Mutations in a minibinder against Chloroflexota thioredoxin

The target was thioredoxin from Chloroflexota: MTNANDNAPIAVTDNTFQEEVIDYSADTPVLVDFWAEWCGPCRMVAPILDKLAAEYGGKVRIAKVNVDENPGLAQYFQIMSIPTLMAIKERTIVYNQPGALPEPALRELITKLIELEIPKQEEPDTTNN

The starting minibinder was: QPVRRITSRHFREHMRRHKIIERLMREYKETGGDEKARKKLKKRFKKFRKRFSEEQFRALFKSEEEYQRMMREVQ

Predicted starting complex, target first:
């Protein structure tokens, strides 16, 4: 099923997370929203994520993971409360915090995520001190 | 604090193993006390368990409590 053309948030599952989040993050950062139907605050975050996904035009992918339907992901990432926002860039988790964020904070998080440079310890480059 | 890199091979193995465990646990509860069905599931569980070290197998569970509960339920 292909719906990434409109940049809307995508539903990601135990079976698709590798391709749609981990592999995808090599080129484009991914913001993951862990949620469930019983979570009131999650419903407040959803429309903000819809708006920001459209606004950023594919510079970030928004992925939504329903923790009741995807216990493997919830267990692997040790999701203990929802909503939880997790940001991944270049196969690296760079943000992992429970709690809903207001729109200005979500906007700032995405902006910083897009501009973030992942540090490397021993890249084989010719470097003088 | 430090960022956490995700190794695709480790992630895929965890998800595969977790799916097997979750399926076995669900099928066991769904047998509803049918002893023949539970015996068959117990054999499948023991065969799967033998493929791992004790440390690797426990890592597939959320906690030590969940691990111990599962071991009691299928013994």
């Amino acid at each position: 099923m292909t719906n990434a053309n409109d940049n809307a948030p995508i539903a990601v599952t135990d079976n698709t997370f590798q391709e749609e989040v981990i592999d995808y993050s090599a080129d484009t950062p991914v913001l993951v929203d862990f949620w469930a139907e019983w979570c009131g605050p999650c419903r407040m975050v959803a429309p903000i994520l819809d708006k920001l996904a459209a606004e950023y035009g594919g510079k970030v992918r928004i992925a939504k993971v329903n923790v009741d339907e995807n216990p493997g992901l919830a267990q692997y990432f040790q999701i203990m409360s929802i909503p939880t926002l997790m940001a991944i860039k270049e196969r690296t988790i760079v943000y992992n915090q429970p709690g809903a964020l207001p729109e200005p904070a979500l906007r700032e998080l995405i902006t910083k995520l897009i501009e973030l440079e992942i540090p490397k310890q021993e890249e084989p480059d010719t470097t003088n001190n | 604090q430090p960022v956490r890199r995700i190794t695709s091979r480790h992630f895929r193995e965890h998800m595969r193993r977790h799916k097997i465990i979750e399926r076995l646990m669900r099928e066991y509860k769904e047998t509803g006390g049918d002893e023949k069905a539970r015996k068959k599931l117990k054999k499948r569980f023991k065969k799967f368990r033998k493929r791992f070290s004790e440390e690797q197998f426990r890592a597939l569970f959320k906690s030590e409590e969940e691990y111990q509960r599962m071991m009691r339920e299928v013994q």

All structures and outcomes described here were predicted by computation, not measured.

Predicted affinity after L60I/K62R stood about level with that of the parent sequence, the best design up to that point, which was therefore retained. In the binder's third helix, isoleucine grazed target Q75 as leucine had. In the following loop, R62 gave up lysine's marginal contact with the same residue, so little was at stake.

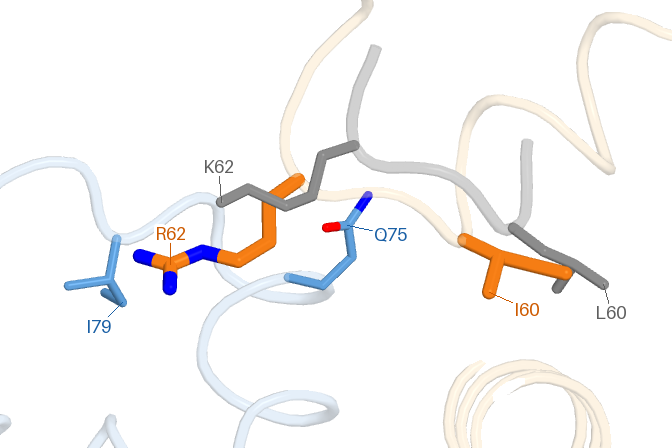
L60I/K62R near target Q75 and I79, with old side chains gray, new ones orange and target residues blue. Each close-up shows one of several predicted models, with close polar atoms joined by dashes; the description keeps to bonds found in a majority of the models.

The R4Y/F11I mutant was predicted to be detrimental and was dropped. It had no reliable binding pose. In the parent sequence, R4 made a backbone hydrogen bond with target I93, while F11, on the first helix, packed against target F17, Q18, I22, L73, Y76 and F77. Isoleucine may have underfilled this largely hydrophobic site, although R4Y could also have contributed.

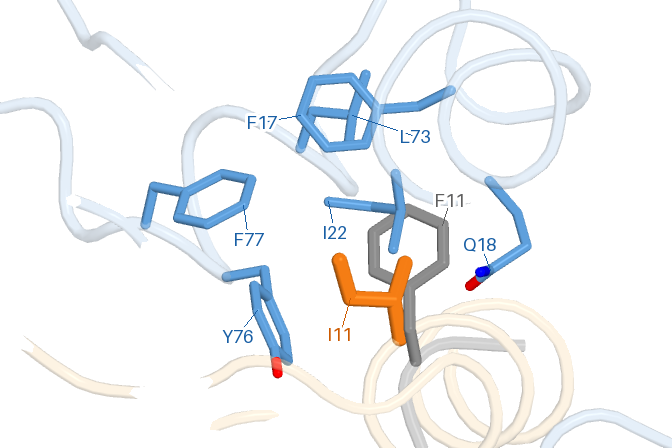
F11I with target F17, Q18, I22, L73, Y76 and F77.

For V3I/H10Y/R12H, the prediction was weaker binding, and the mutant was set aside. Binder V3 had rested on target T92 and V94, H10 had brushed target Y76, and R12 had lain against target Q18. The mutant could not be placed with confidence, leaving the cause unresolved.

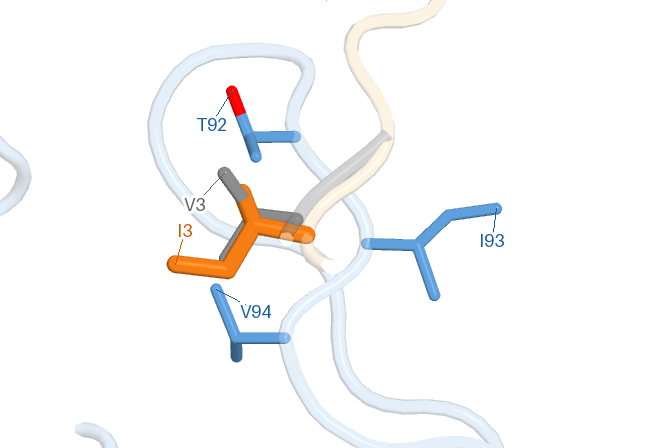
V3I beside target T92, I93 and V94.

Computed affinity after V3M/R12F/A59T roughly matched that of the parent sequence, which stayed. The longer M3, in the binder's N-terminal loop, reached beyond target T92 and V94 to L116, I118 and P119. Binder T59 formed a backbone hydrogen bond to target Q75, but F12 kept little of arginine's contact with target Q18. Gains and losses may have cancelled.

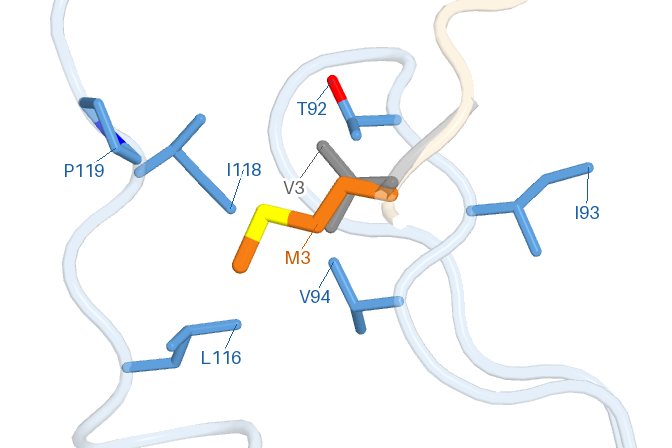
V3M with target T92, V94, L116, I118 and P119.

The H14F/Q56K mutant was judged strongly beneficial in the prediction and became the parent sequence. Binder F14 packed on target Q75 and Y76 as histidine had, but offered a less polar ring, plausibly better suited to the tyrosine. Where Q56 had made no lasting contact, K56 lay against target Y76 and hydrogen-bonded to its backbone. Nearby, binder E55 engaged target Q78 and A59 settled onto target Q75, while the backbone bond from binder F61 to Q75 disappeared. Neither mutation could be credited alone.

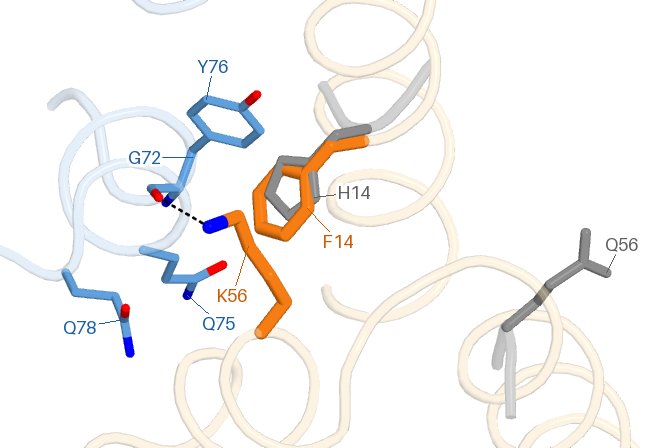
H14F/Q56K with target G72, Q75, Y76 and Q78.

K19A/E22D/E55Y came out worse in the modelling and was not kept. Alanine removed the hydrogen bond from binder K19 to target N15, and the shorter D22 lost a faint contact with target P71. Binder Y55 still packed on target Q78 but lacked glutamate's hydrogen bond. Binder H18 also lost its bond to the backbone of target G72. Together, these polar losses probably accounted for the decline.

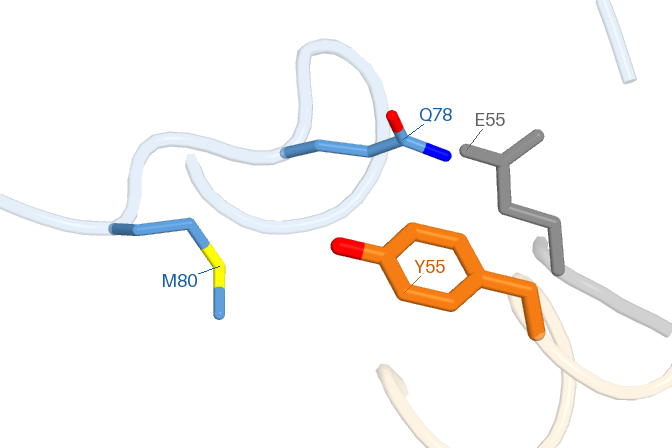
E55Y near target Q78 and M80.

Expected affinity after K56L/A59V remained close to that of the parent sequence, so neither mutation was adopted. Binder L56 preserved packing on target Y76 without lysine's hydrogen bond, while V59 extended alanine's contact from target Q75 to Q78. Binder H18 lost its packing on target P71 and its bond to G72. The added nonpolar contact may have compensated.

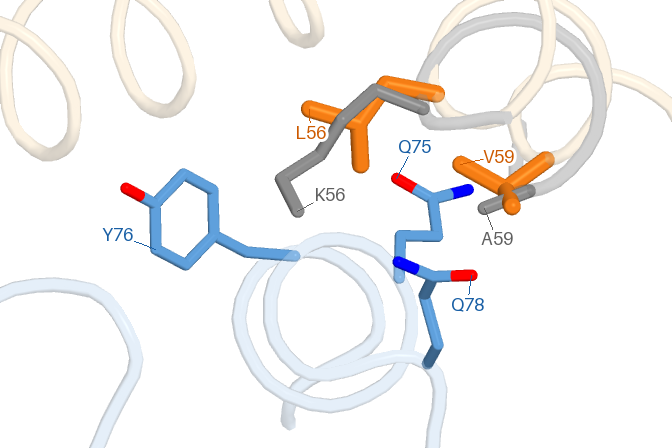
K56L/A59V with target Q75, Y76 and Q78.

The Q1T/S8H/M15Y mutant was computed to be severely detrimental and was discarded. No dependable pose emerged. Binder Q1 had only skimmed target Q97, but S8 had hydrogen-bonded to target Q18, and M15 had fitted against target D14, G72 and L73. Rigid rings in place of a small serine and a flexible methionine may have crowded the first helix off the surface.

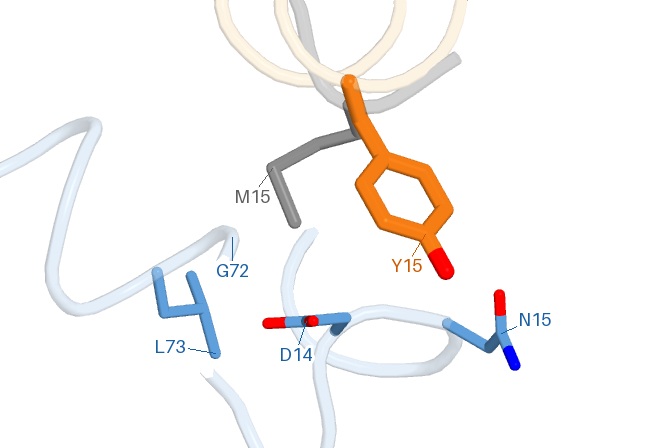
M15Y with target D14, N15, G72 and L73.

For V3P/E22M/E55S, the prediction was stronger binding, and this mutant became the parent sequence. Binder P3 sat lightly on the target strand at T92 to V94, and M22 exchanged a slight contact with target P71 for one with Q75. Binder S55 kept the hydrogen bond to target Q78 with less packing, while H18 lost its bond to target G72. The contacts did not explain the gain, though proline may have stiffened the loop.

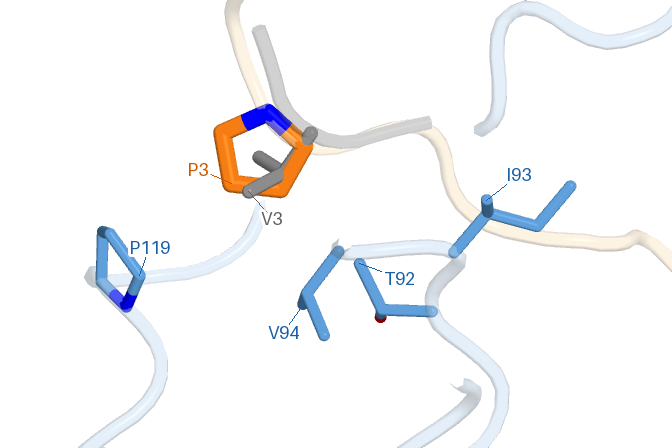
V3P beside target T92, I93, V94 and P119.

Predicted affinity after H18R/A37I/L60Y rose above that of the parent sequence, and all three mutations were carried forward. Binder R18 retained histidine's packing on target P71 and G72 and its hydrogen bond to Q75. Binder Y60 packed against target Q75, which leucine had only grazed, and position 37, in the second helix, remained off the interface. Binder K56 gained a backbone bond to target Q75 and packing on Q78, while M15 left target D14. Fuller enclosure of Q75 was a plausible source of the improvement.

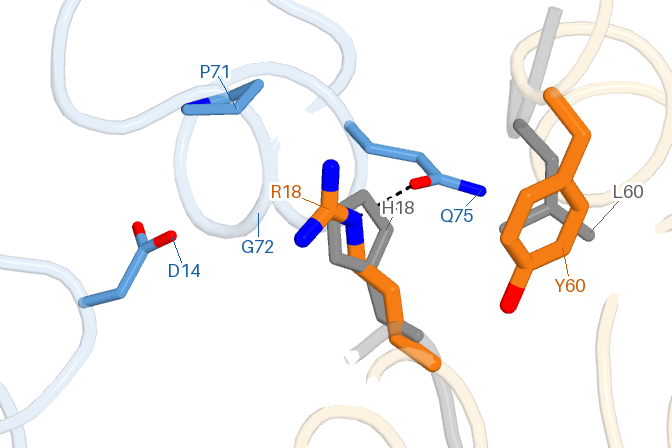
H18R/L60Y with target D14, P71, G72 and Q75.

The P2A/R18E/Y60W mutant proved highly unfavorable in the prediction and was rejected. Binder E18 lost arginine's contacts and brought a negative charge close to target D14, a likely repulsion. Binder W60 both packed on and hydrogen-bonded to target Q75, and M15 regained target D14, but K56 and A59 lost packing on target Q78 and Q75, respectively. Binder position 2 still only brushed target I93.

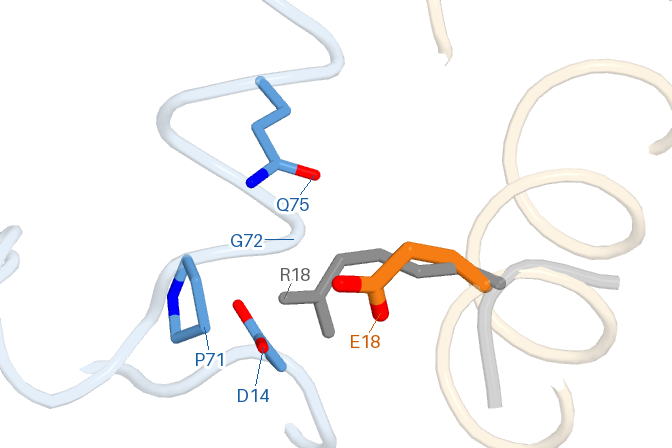
R18E with target D14, P71, G72 and Q75.

R12F/R18K/Y60F was modelled as binding far more weakly and was not retained. Binder K18 kept the positive charge and the hydrogen bond to target Q75 but no longer packed on target P71. Binder F60 scarcely reached Q75, and F12 lost target Q18. Since R12F had appeared in an earlier neutral mutant, suspicion fell mainly on the two conservative mutations, without proof for either.

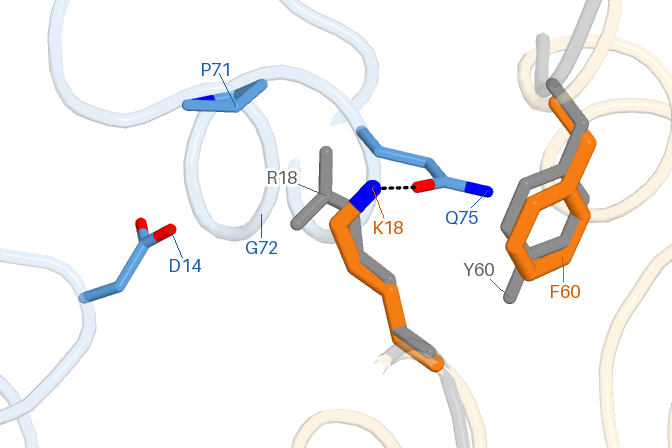
R18K/Y60F with target D14, P71, G72 and Q75.

Computed affinity after R4K/R5N/R12I fell below that of the parent sequence, which was kept. Binder K4 preserved the backbone bond to target I93, and I12 still packed on target Q18. Binder R5 had packed against target R91 despite their like charges, whereas N5 only skimmed target E90, R91, T92 and Q121. That lost packing may have outweighed any relief of repulsion.

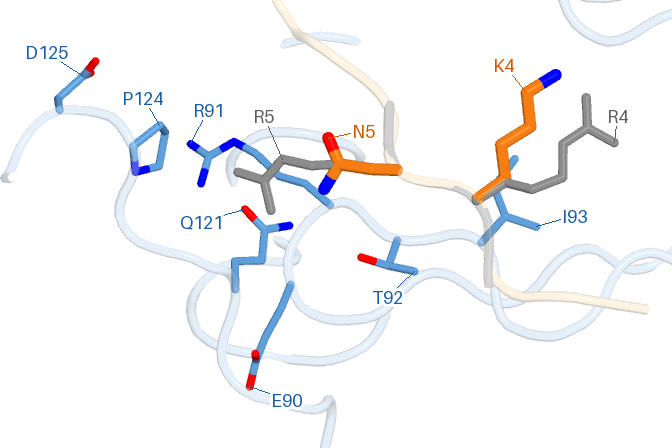
R4K/R5N near target E90, R91, T92, I93 and Q121.

The R4L/R5L/H10Q mutant was predicted to be harmful and was dropped. Binder L4 kept the backbone bond to target I93 and added packing there, while L5 packed on target R91 without the charge conflict. Binder Q10 hydrogen-bonded to target Y76 but lacked histidine's packing against it, the only evident loss. Because packing at position 5 survived, the arginines may also have helped through longer-range attraction to this acidic target.

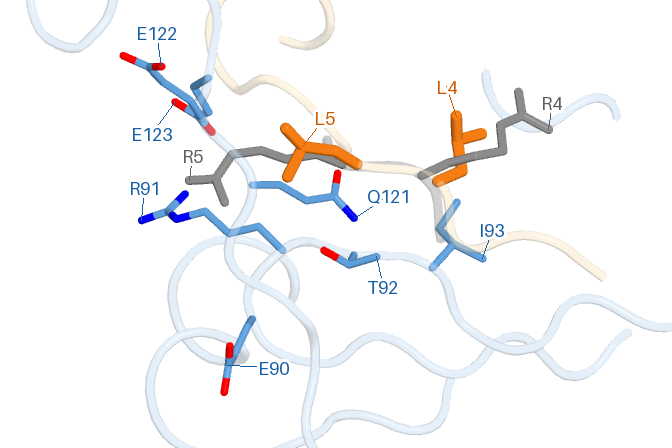
R4L/R5L near target E90, R91, T92 and I93.

For R5E/H10M/F14Y, the computed outcome was much worse, and the parent sequence stayed. Binder E5 gave up packing on target R91 and lay near the like-charged target E122. Binder M10 lost both the hydrogen bond and the packing with target Y76. Binder Y14 kept phenylalanine's contacts and added a bond to target Q75, while K56 lost its packing on target Q78. Repulsion and a looser hold on Y76 probably dominated.

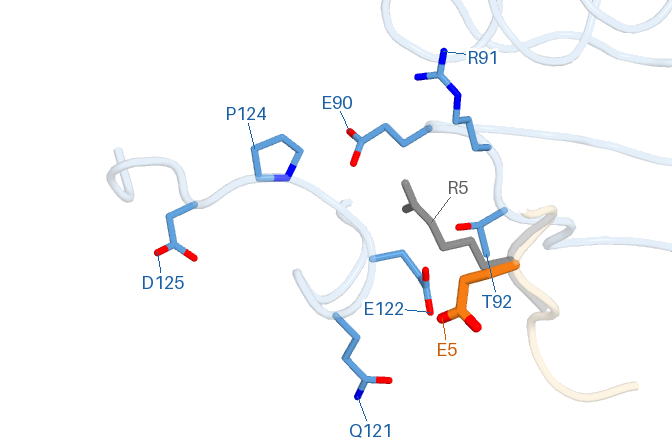
R5E with target E90, R91, T92 and E122.

Predicted affinity after F11W/F14Y stood far below that of the parent sequence, and the mutant was discarded. The larger W11 reached target D14 and G72 but lost F77, and Y14 kept target Y76 but lost Q75. Binder S8 traded hydrogen bonds with target Q18 and R91 for one with D23, now only packing on Q18, and M15 shifted from target L73 to D14. This rearrangement suggested that the bulkier rings had displaced the first helix.

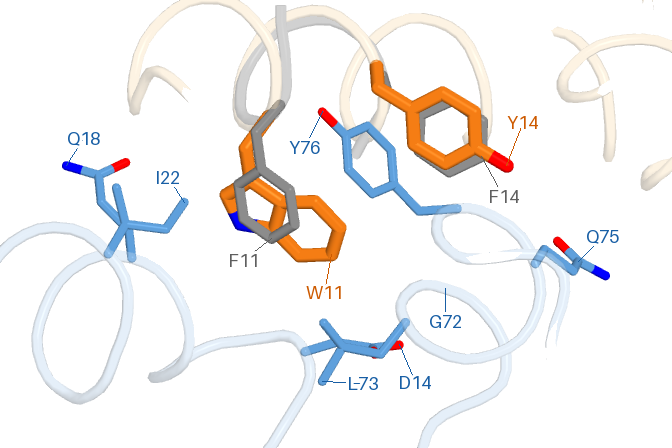
F11W/F14Y with target D14, Q18, I22, G72, L73, Q75 and Y76.

The best design overall carried V3P/H14F/H18R/E22M/A37I/E55S/Q56K/L60Y. It had a confidently modelled interface and was predicted to bind far better than the starting design.

Its sequence was: QPPRRITSRHFREFMRRRKIIMRLMREYKETGGDEKIRKKLKKRFKKFRKRFSESKFRAYFKSEEEYQRMMREVQ

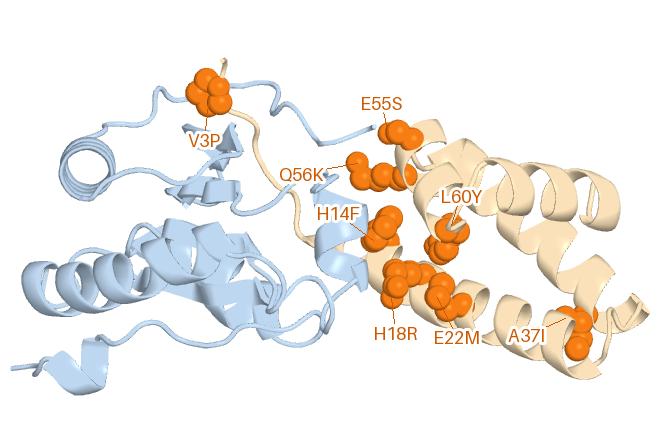
The final complex, with the target pale blue, the binder pale orange and side chains that differ from the start as orange spheres.

The predictions favored a hydrophobic core of binder I6, F11 and M15 against the patch formed by target F17, I22, L73, Y76, F77 and I88, with backbone bonds from binder positions 4 and 6 to target I93 and R91. Around target Q75 and Y76, they favored histidine at binder position 10, phenylalanine at 14, arginine at 18, tyrosine at 60 and a long side chain, lysine or leucine, at 56. At the rim, the best design kept hydrogen bonds from binder S8, K19 and S55 to target Q18, N15 and Q78, respectively, and retained arginine at 4 and 5.

Since mutations always came in groups, these preferences remained inferences. The predictions argued against acidic residues at binder positions 5 and 18, a smaller or larger side chain at 11, tyrosine at 14, and bulky rings at 8 and 15.